# Side-chain swaps in a nanobody against a bacterial transcriptional regulator

Target, a bacterial transcriptional regulator: MTTRTENVFSIAEKVLGCKWMLQILHHISKNVNRPSALERAIPGLTTKVLNERLRTLLRFGILEKNSFRESPPRVEYRLTRFGRRLVSILEQLEALQHEIARSNSEQRRSS

Starting nanobody (both chains numbered sequentially): QVQLQESGGGLVAAGGSLRLSCAASGNTISTYWVGWYRQAPGKERELVASIGVLGVTFYADSVKGRFTISRDNAKNTVYLAMASLKPEDTAVYYCAAAGYRSRGGYRSRPEAYDYWGQGTQVTVSS

Folding the sequences together gives this model.
Amino acid sequence: MTTRTENVFSIAEKVLGCKWMLQILHHISKNVNRPSALERAIPGLTTKVLNERLRTLLRFGILEKNSFRESPPRVEYRLTRFGRRLVSILEQLEALQHEIARSNSEQRRSS
Amino acid sequence: QVQLQESGGGLVAAGGSLRLSCAASGNTISTYWVGWYRQAPGKERELVASIGVLGVTFYADSVKGRFTISRDNAKNTVYLAMASLKPEDTAVYYCAAAGYRSRGGYRSRPEAYDYWGQGTQVTVSS
Repeated sequence: MTTRTENVFSIAEKVLGCKWMLQILHHISKNVNRPSALERAIPGLTTKVLNERLRTLLRFGILEKNSFRESPPRVEYRLTRFGRRLVSILEQLEALQHEIARSNSEQRRSS
Repeated sequence: QVQLQESGGGLVAAGGSLRLSCAASGNTISTYWVGWYRQAPGKERELVASIGVLGVTFYADSVKGRFTISRDNAKNTVYLAMASLKPEDTAVYYCAAAGYRSRGGYRSRPEAYDYWGQGTQVTVSS
């Protein structure tokens, strides 16, 4: 199925539901953007799974692929404008989770 | 299942710096929400800082601007850099991890840390 029929909620469901997606996006956002560097940055992530995740992220328009004119060719991935906006939303979800954790800790310490 | 071991504690003069490490084994730390707690004698354990899988951080008001939490997934380690240390920072420091993913999703109580280290003593002399 092509990405032109998928909405943002369906895309977010896939990103949140697939192992390694958040770790890949985090590291790409910090300029760890070559496949081999991602494998080194994320222990337990195999080449096969990484390629599957990258293909999915390209199909959703979250990432774009850049090829360098070198010998041998080098490939880098970067967040698109849409991808940067999606990652920002996911970061806000983490911030909200910190708020829940802080509130629970304060209730236990206060009488 | 992950095992955690803290290191880097010790005795330091007020105004000094220390860097605590929380080394993980048995599983990748990259999928865990990690927090640093501390417990001073006669006091309850308190949350000092935490970091999520996307690298978003939280700090207790008492340490904001002085402490920095970070994660290095390649080294399977989370750090707490402590600067401008005060005698009030004297405590046993613990790292803790919570898996906020479970069978195909998220844990219902991510603030309920499942795994704890044994702690490392930090003593700040005046």

All structures and effects on binding described here were computed, not measured in a laboratory.

Variant 1. The swap V53L lengthened a CDR2 side chain that rested against target Leu22 while its backbone hydrogen-bonded to target Glu94. The variant came out behind the starting design in the prediction. Leucine kept both contacts and binder Thr31 reached target Trp20, but contacts with target Leu16, His27 and Ala41 disappeared. The extra bulk may have shifted the nanobody slightly.

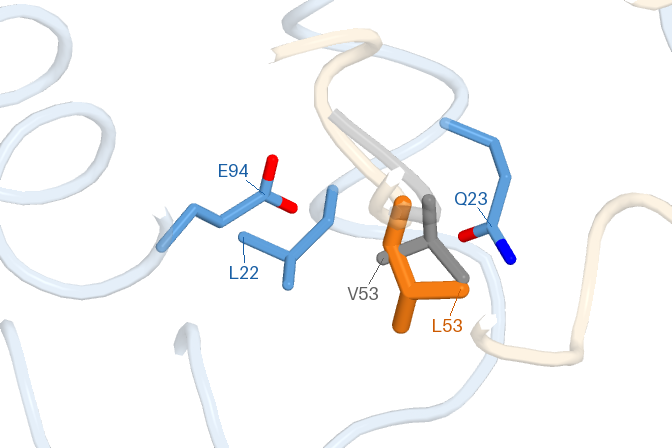
V53L with target Leu22, Gln23 and Glu94; close-ups show the old side chain in gray, the new one in orange and target residues in blue. These views use one predicted model apiece and draw its polar contacts as dashes; some don't hold up in repeat predictions, and the text doesn't count them.

Variant 2. L54I altered a CDR2 leucine that nestled among target Leu22, Leu90, Glu91 and Glu94, with backbone hydrogen bonds to His26 and Glu94. The modelled interface deteriorated sharply. Isoleucine retained all these contacts and also leaned on target His26, so the contacts do not explain the loss. Branching next to the backbone may suit this turn poorly.

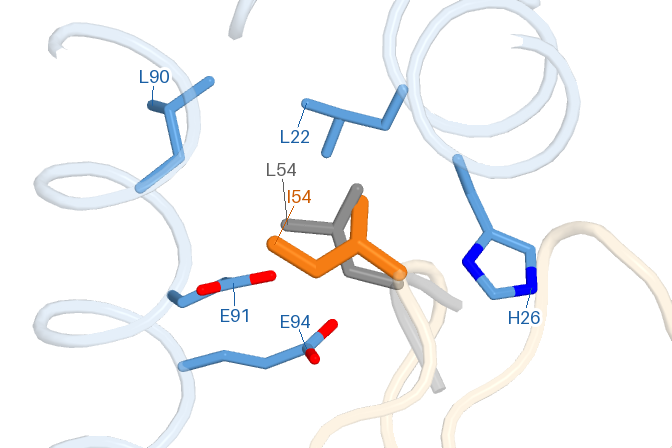
L54I among target Leu22, His26, Leu90, Glu91 and Glu94.

Variant 3. V56N put an amide in place of a CDR2 valine that lay against target Glu91, Glu94 and Ala95 and hydrogen-bonded through its backbone to Glu94 and His98. The swap was predicted to be highly damaging, and no reliable binding arrangement emerged. Valine probably fits closely against the alanine and the nonpolar stems of the glutamates, a surface that asparagine would match poorly.

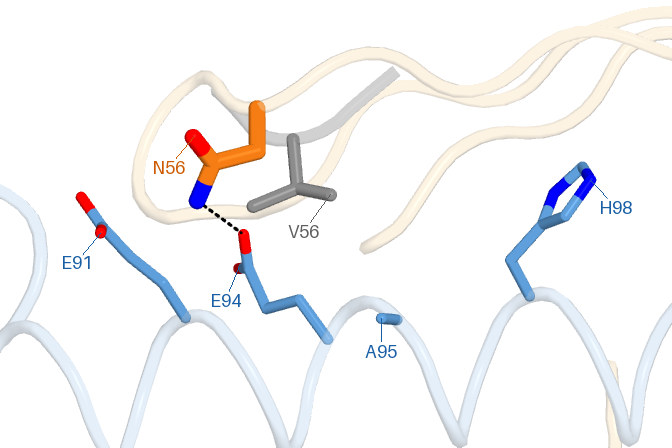
V56N beside target Glu91, Glu94, Ala95 and His98.

Variant 4. In S50N, asparagine replaced a CDR2 serine that hydrogen-bonded to target His98. This was predicted to strengthen binding, and the variant became the running best. Asn50 kept the bond, while binder Val53, Tyr100 and Gly105 gained contacts with target Gln23, Glu94 and Gln97, respectively. Binder Val56 lost its bond to His98, and Phe58 left target Arg102. The benefit may have come from this resettling of the loops.

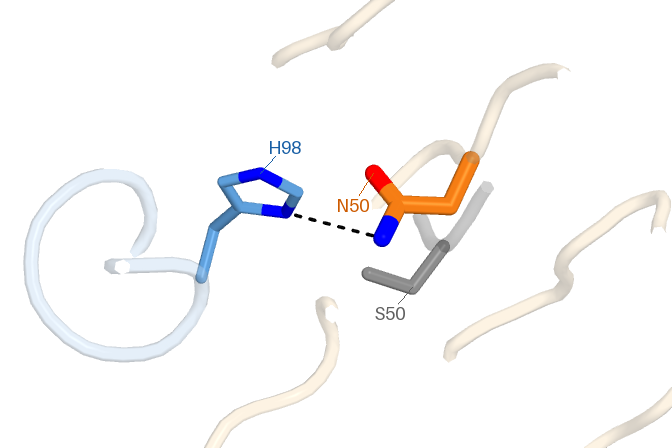
S50N next to target His98.

Variant 5. G105L, R107L and R109T were made together in CDR3. Gly105 and Arg107 had both formed backbone hydrogen bonds to target Gln97, Arg107 also lay against it, and Arg109 only grazed target Asn104. The combination came out behind the running best in the prediction. Leu105 kept its bond, Leu107 touched Gln97 and His98 but lost the backbone pairing, and Thr109 had no lasting partner. Binder Tyr100 left target Leu22 and Glu94. These losses perhaps outweighed new packing by binder Phe58 and Tyr106.

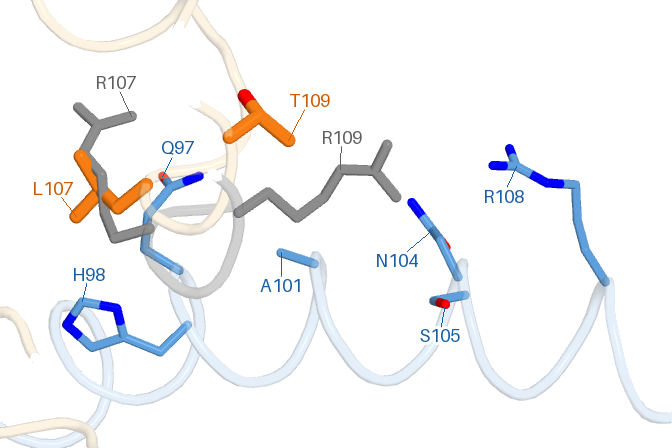
R107L and R109T near target Gln97, His98, Ala101 and Asn104.

Variant 6. R101N, Y106R and R107L again changed CDR3. Arg101 had hydrogen-bonded to the backbone of target Leu16, Tyr106 had covered target His98 and Glu99, and Arg107 had paired backbones with target Gln97. Binding was predicted to weaken greatly. Asn101 made no stable contact, Arg106 moved to target Ile100, and Leu107 merely rested on Gln97. Binder Ser108 also lost its bonds to His98. The loop seems to have lost anchorage, though no single swap could be blamed.

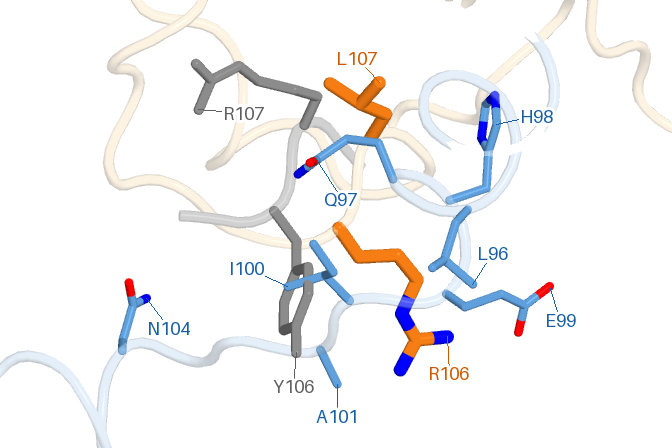
Y106R and R107L along target Leu96 to Ala101 and Asn104.

Variant 7. T28S, W33Y and V53F spanned CDR1 and CDR2. Thr28 had touched target Trp20, Trp33 had lain across target Glu94, Gln97 and His98, and Val53 had met target Gln23 and bonded to Glu94 through its backbone. The prediction placed this variant far behind, without a trustworthy complex. Trimming the CDR1 side chains could have removed packing, and phenylalanine could have crowded position 53, but these effects were not separated.

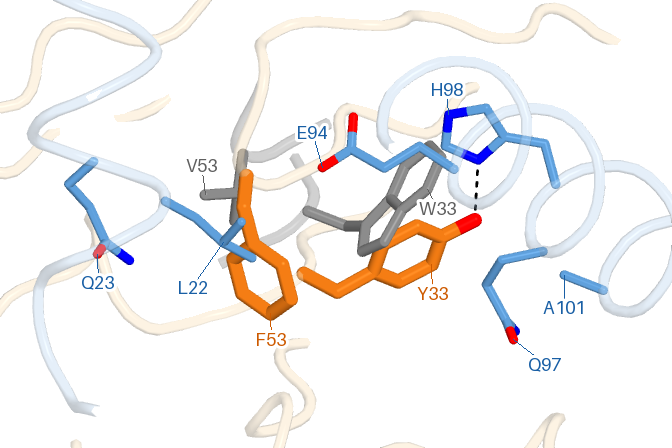
V53F and W33Y with target Leu22, Gln23, Glu94, Gln97, His98 and Ala101.

Variant 8. T31N in CDR1 accompanied Y106N and R109Y in CDR3. Thr31 had only brushed target Gln23, Tyr106 had rested on target His98 and Glu99, and Arg109 had scarcely reached target Asn104. The modelled interface improved, and all three swaps entered the running best. Asn31 hydrogen-bonded to Gln23, Asn106 bonded to the backbone of target His98 and Ile100, and Tyr109 lay against target Arg102. Binder Glu111 gained a salt bridge to Arg102, while Ser108 let go of His98. Amides suit exposed backbone, and removing a positive charge may have eased the approach to Arg102, but the credit belonged to the set.

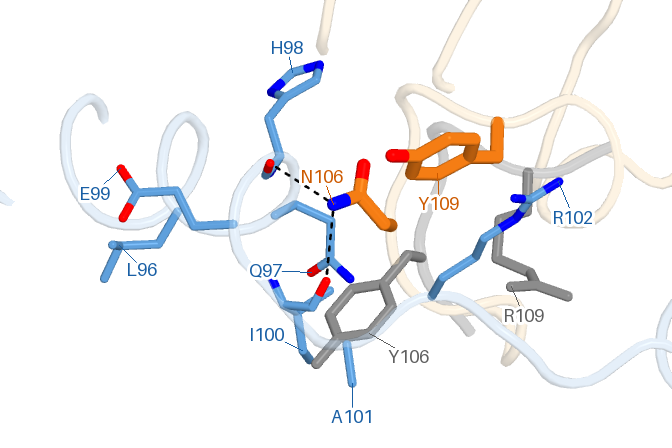
Y106N and R109Y beside target Leu96 to Arg102.

Variant 9. L54Y, Y109F and Y113F were combined. Leu54 had occupied the patch formed by target Leu22, Leu90, Glu91 and Glu94, Tyr109 had touched target Arg102, and Tyr113 had no regular partner. The set was predicted to be strongly deleterious and yielded no dependable pose. A ring at position 54 was a plausible cause, since even isoleucine had fared badly there, although the lost hydroxyls may also have mattered.

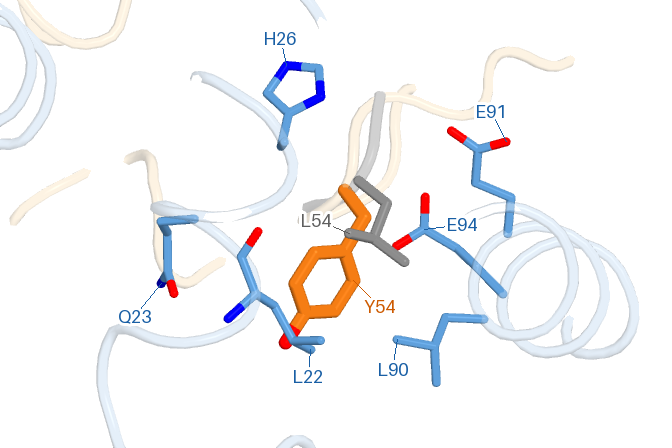
L54Y, overlaid on the earlier pose, with target Leu22, Gln23, His26, Leu90, Glu91 and Glu94.

Variant 10. N50Q added a methylene to the side chain that hydrogen-bonded to target His98. It came out far behind in the prediction, and the nanobody could not be placed with confidence. Since serine and asparagine had both made this bond, glutamine was probably too long for the space.

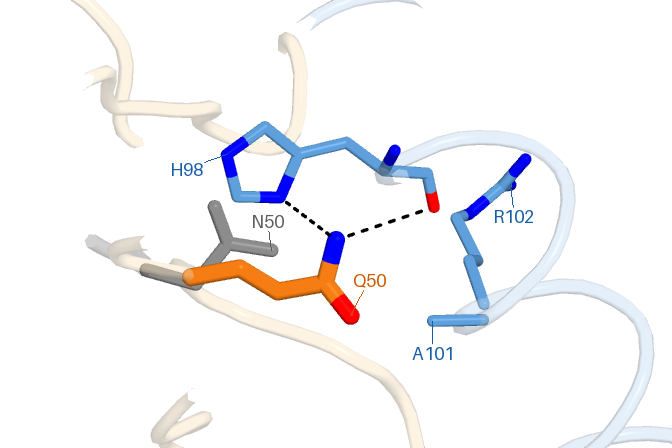
N50Q near target His98, Ala101 and Arg102.

Variant 11. T28I, L54D and Y100F changed one residue in each CDR. Thr28 had contacted target Trp20, Leu54 had sat between target Leu22 and Leu90, and Tyr100 had touched Leu22 and hydrogen-bonded to target Glu94. The swaps were predicted to weaken binding severely, leaving no credible complex. Aspartate would bring negative charge beside target Glu91 and Glu94, and phenylalanine lacks tyrosine's hydrogen-bonding hydroxyl. Either could have contributed.

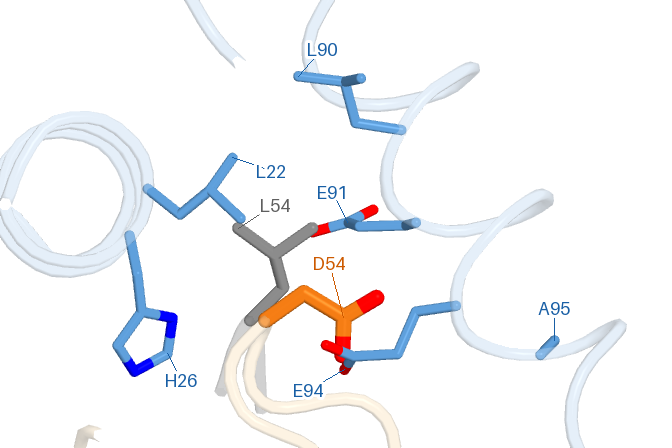
L54D, overlaid on the earlier pose, with target Leu22, His26, Leu90, Glu91, Glu94 and Ala95.

Variant 12. V53H introduced an imidazole where valine touched target Gln23 and held Glu94 through its backbone. The prediction was for heavy damage, with no settled binding mode. Together with the leucine and phenylalanine variants, this suggested little room for anything larger than valine.

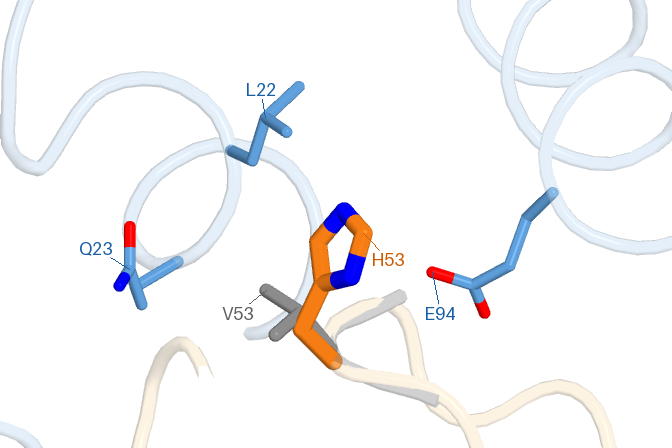
V53H, overlaid on the earlier pose, with target Leu22, Gln23 and Glu94.

Variant 13. G55K, R101M and D114E came next. Gly55 in CDR2 had made a backbone hydrogen bond to target Glu94, Arg101 had bonded to the backbone of target Leu16, and Asp114 had no persistent contact. The modelled interface deteriorated greatly, and the pose became uncertain. Lysine may have strained a turn suited to glycine, and methionine cannot supply arginine's side-chain hydrogen bonds, but neither swap was tested alone.

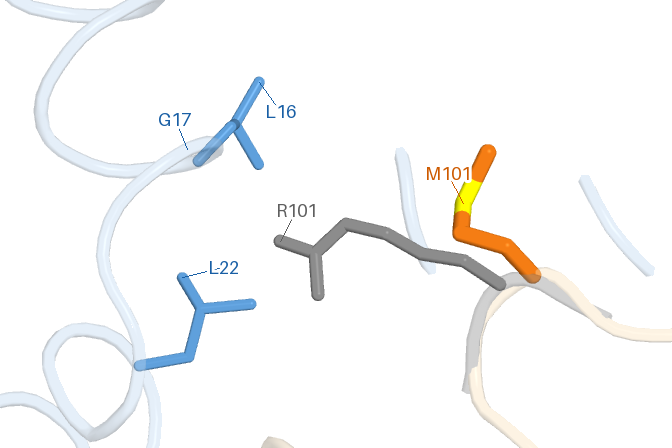
R101M, overlaid on the earlier pose, with target Leu16, Gly17 and Leu22.

Variant 14. N31L exchanged the CDR1 amide that hydrogen-bonded to target Gln23 for a hydrocarbon of similar size. This was predicted to be very deleterious, and no convincing complex was found. Threonine had served here with almost no contact, so the missing bond was probably only part of the cause. Leucine may also have sat poorly against the polar glutamine.

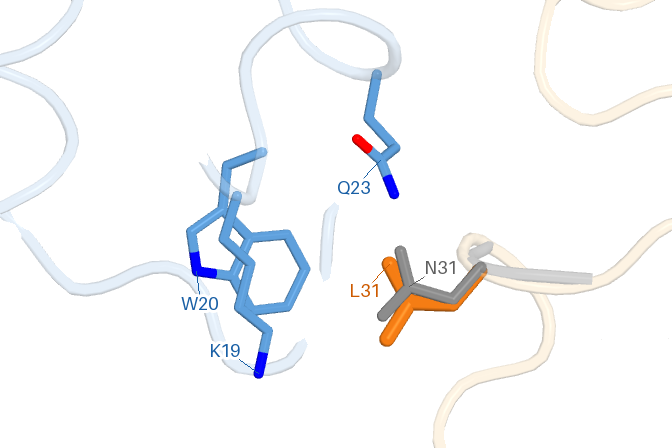
N31L, overlaid on the earlier pose, with target Lys19, Trp20 and Gln23.

Variant 15. N50S restored the original serine in place of the asparagine bonded to target His98. The swap was predicted to be roughly neutral, and the running best kept Asn50. Serine made the same bond, while binder Arg107 gained contact with His98 and Trp33 lost it. Asparagine's earlier advantage apparently depended on its surroundings, which had since changed.

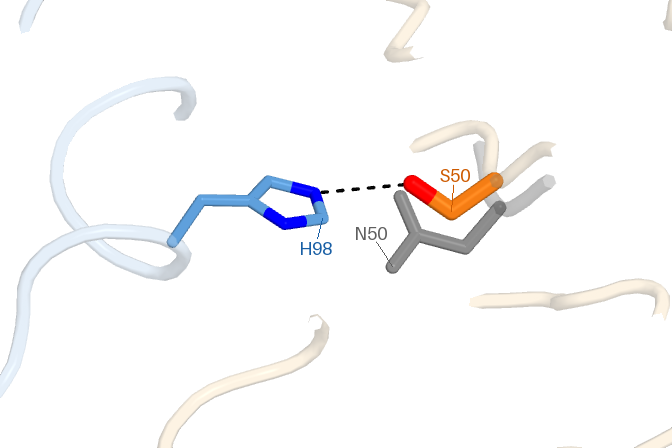
N50S next to target His98.

Variant 16. D114Y replaced a CDR3 aspartate that had no steady partner on the target. The variant came out ahead in the prediction and became the running best. Tyrosine formed no lasting target contact either, so the contacts left the gain unexplained. An indirect effect on loop shape or charge was possible.

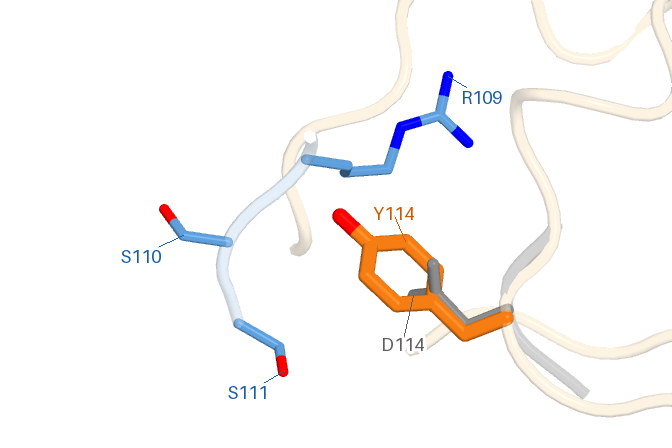
D114Y shown with target Arg109, Ser110 and Ser111.

Variant 17. V56I added a methylene to the valine lying against target Glu91, Glu94 and Ala95. Binding was predicted to weaken drastically, and no reliable pose remained. With asparagine also disfavored, the site seemed to require valine's compact shape, and hydrophobicity alone was not enough.

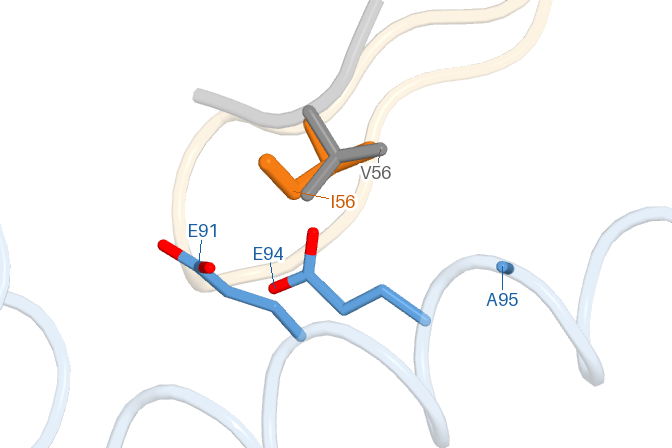
V56I beside target Glu91, Glu94 and Ala95.

The best design overall was variant 16, carrying T31N, S50N, Y106N, R109Y and D114Y. It came out far ahead of the start in the prediction, with a confidently modelled interface.

Final nanobody: QVQLQESGGGLVAAGGSLRLSCAASGNTISNYWVGWYRQAPGKERELVANIGVLGVTFYADSVKGRFTISRDNAKNTVYLAMASLKPEDTAVYYCAAAGYRSRGGNRSYPEAYYYWGQGTQVTVSS

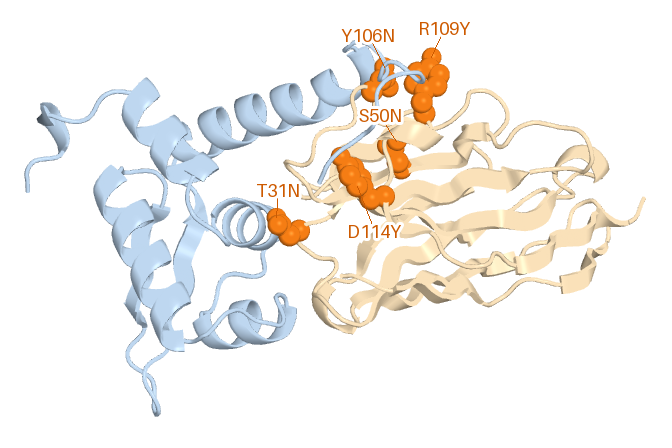
The final complex, with the target in pale blue, the binder in pale orange and side chains that differ from the start as orange spheres.

Against this target, the predictions favored a closely fitted CDR2. Binder Val53, Leu54, Gly55 and Val56 all held target Glu94 through backbone hydrogen bonds, with leucine at 54 packed between target Leu22 and Leu90 and compact valines on either side. Every variant that altered this stretch fell behind, even with conservative swaps.

Around that core, the predictions favored short polar side chains: asparagine or serine at binder position 50 for target His98, and asparagine at 31 for target Gln23. Asn106 against the backbone of target His98 and Ile100, and Tyr109 on target Arg102, were favored as part of a combination. Tyr114 helped without an evident contact. Binder Thr28, Trp33, Tyr100, Arg101 and Arg107 also carried contacts and appeared worth keeping, though they were changed only in groups. The choices to avoid, according to the predictions, were extra bulk at 53 or 56, a polar amide at 56, replacement of Leu54, glutamine at 50 and leucine at 31.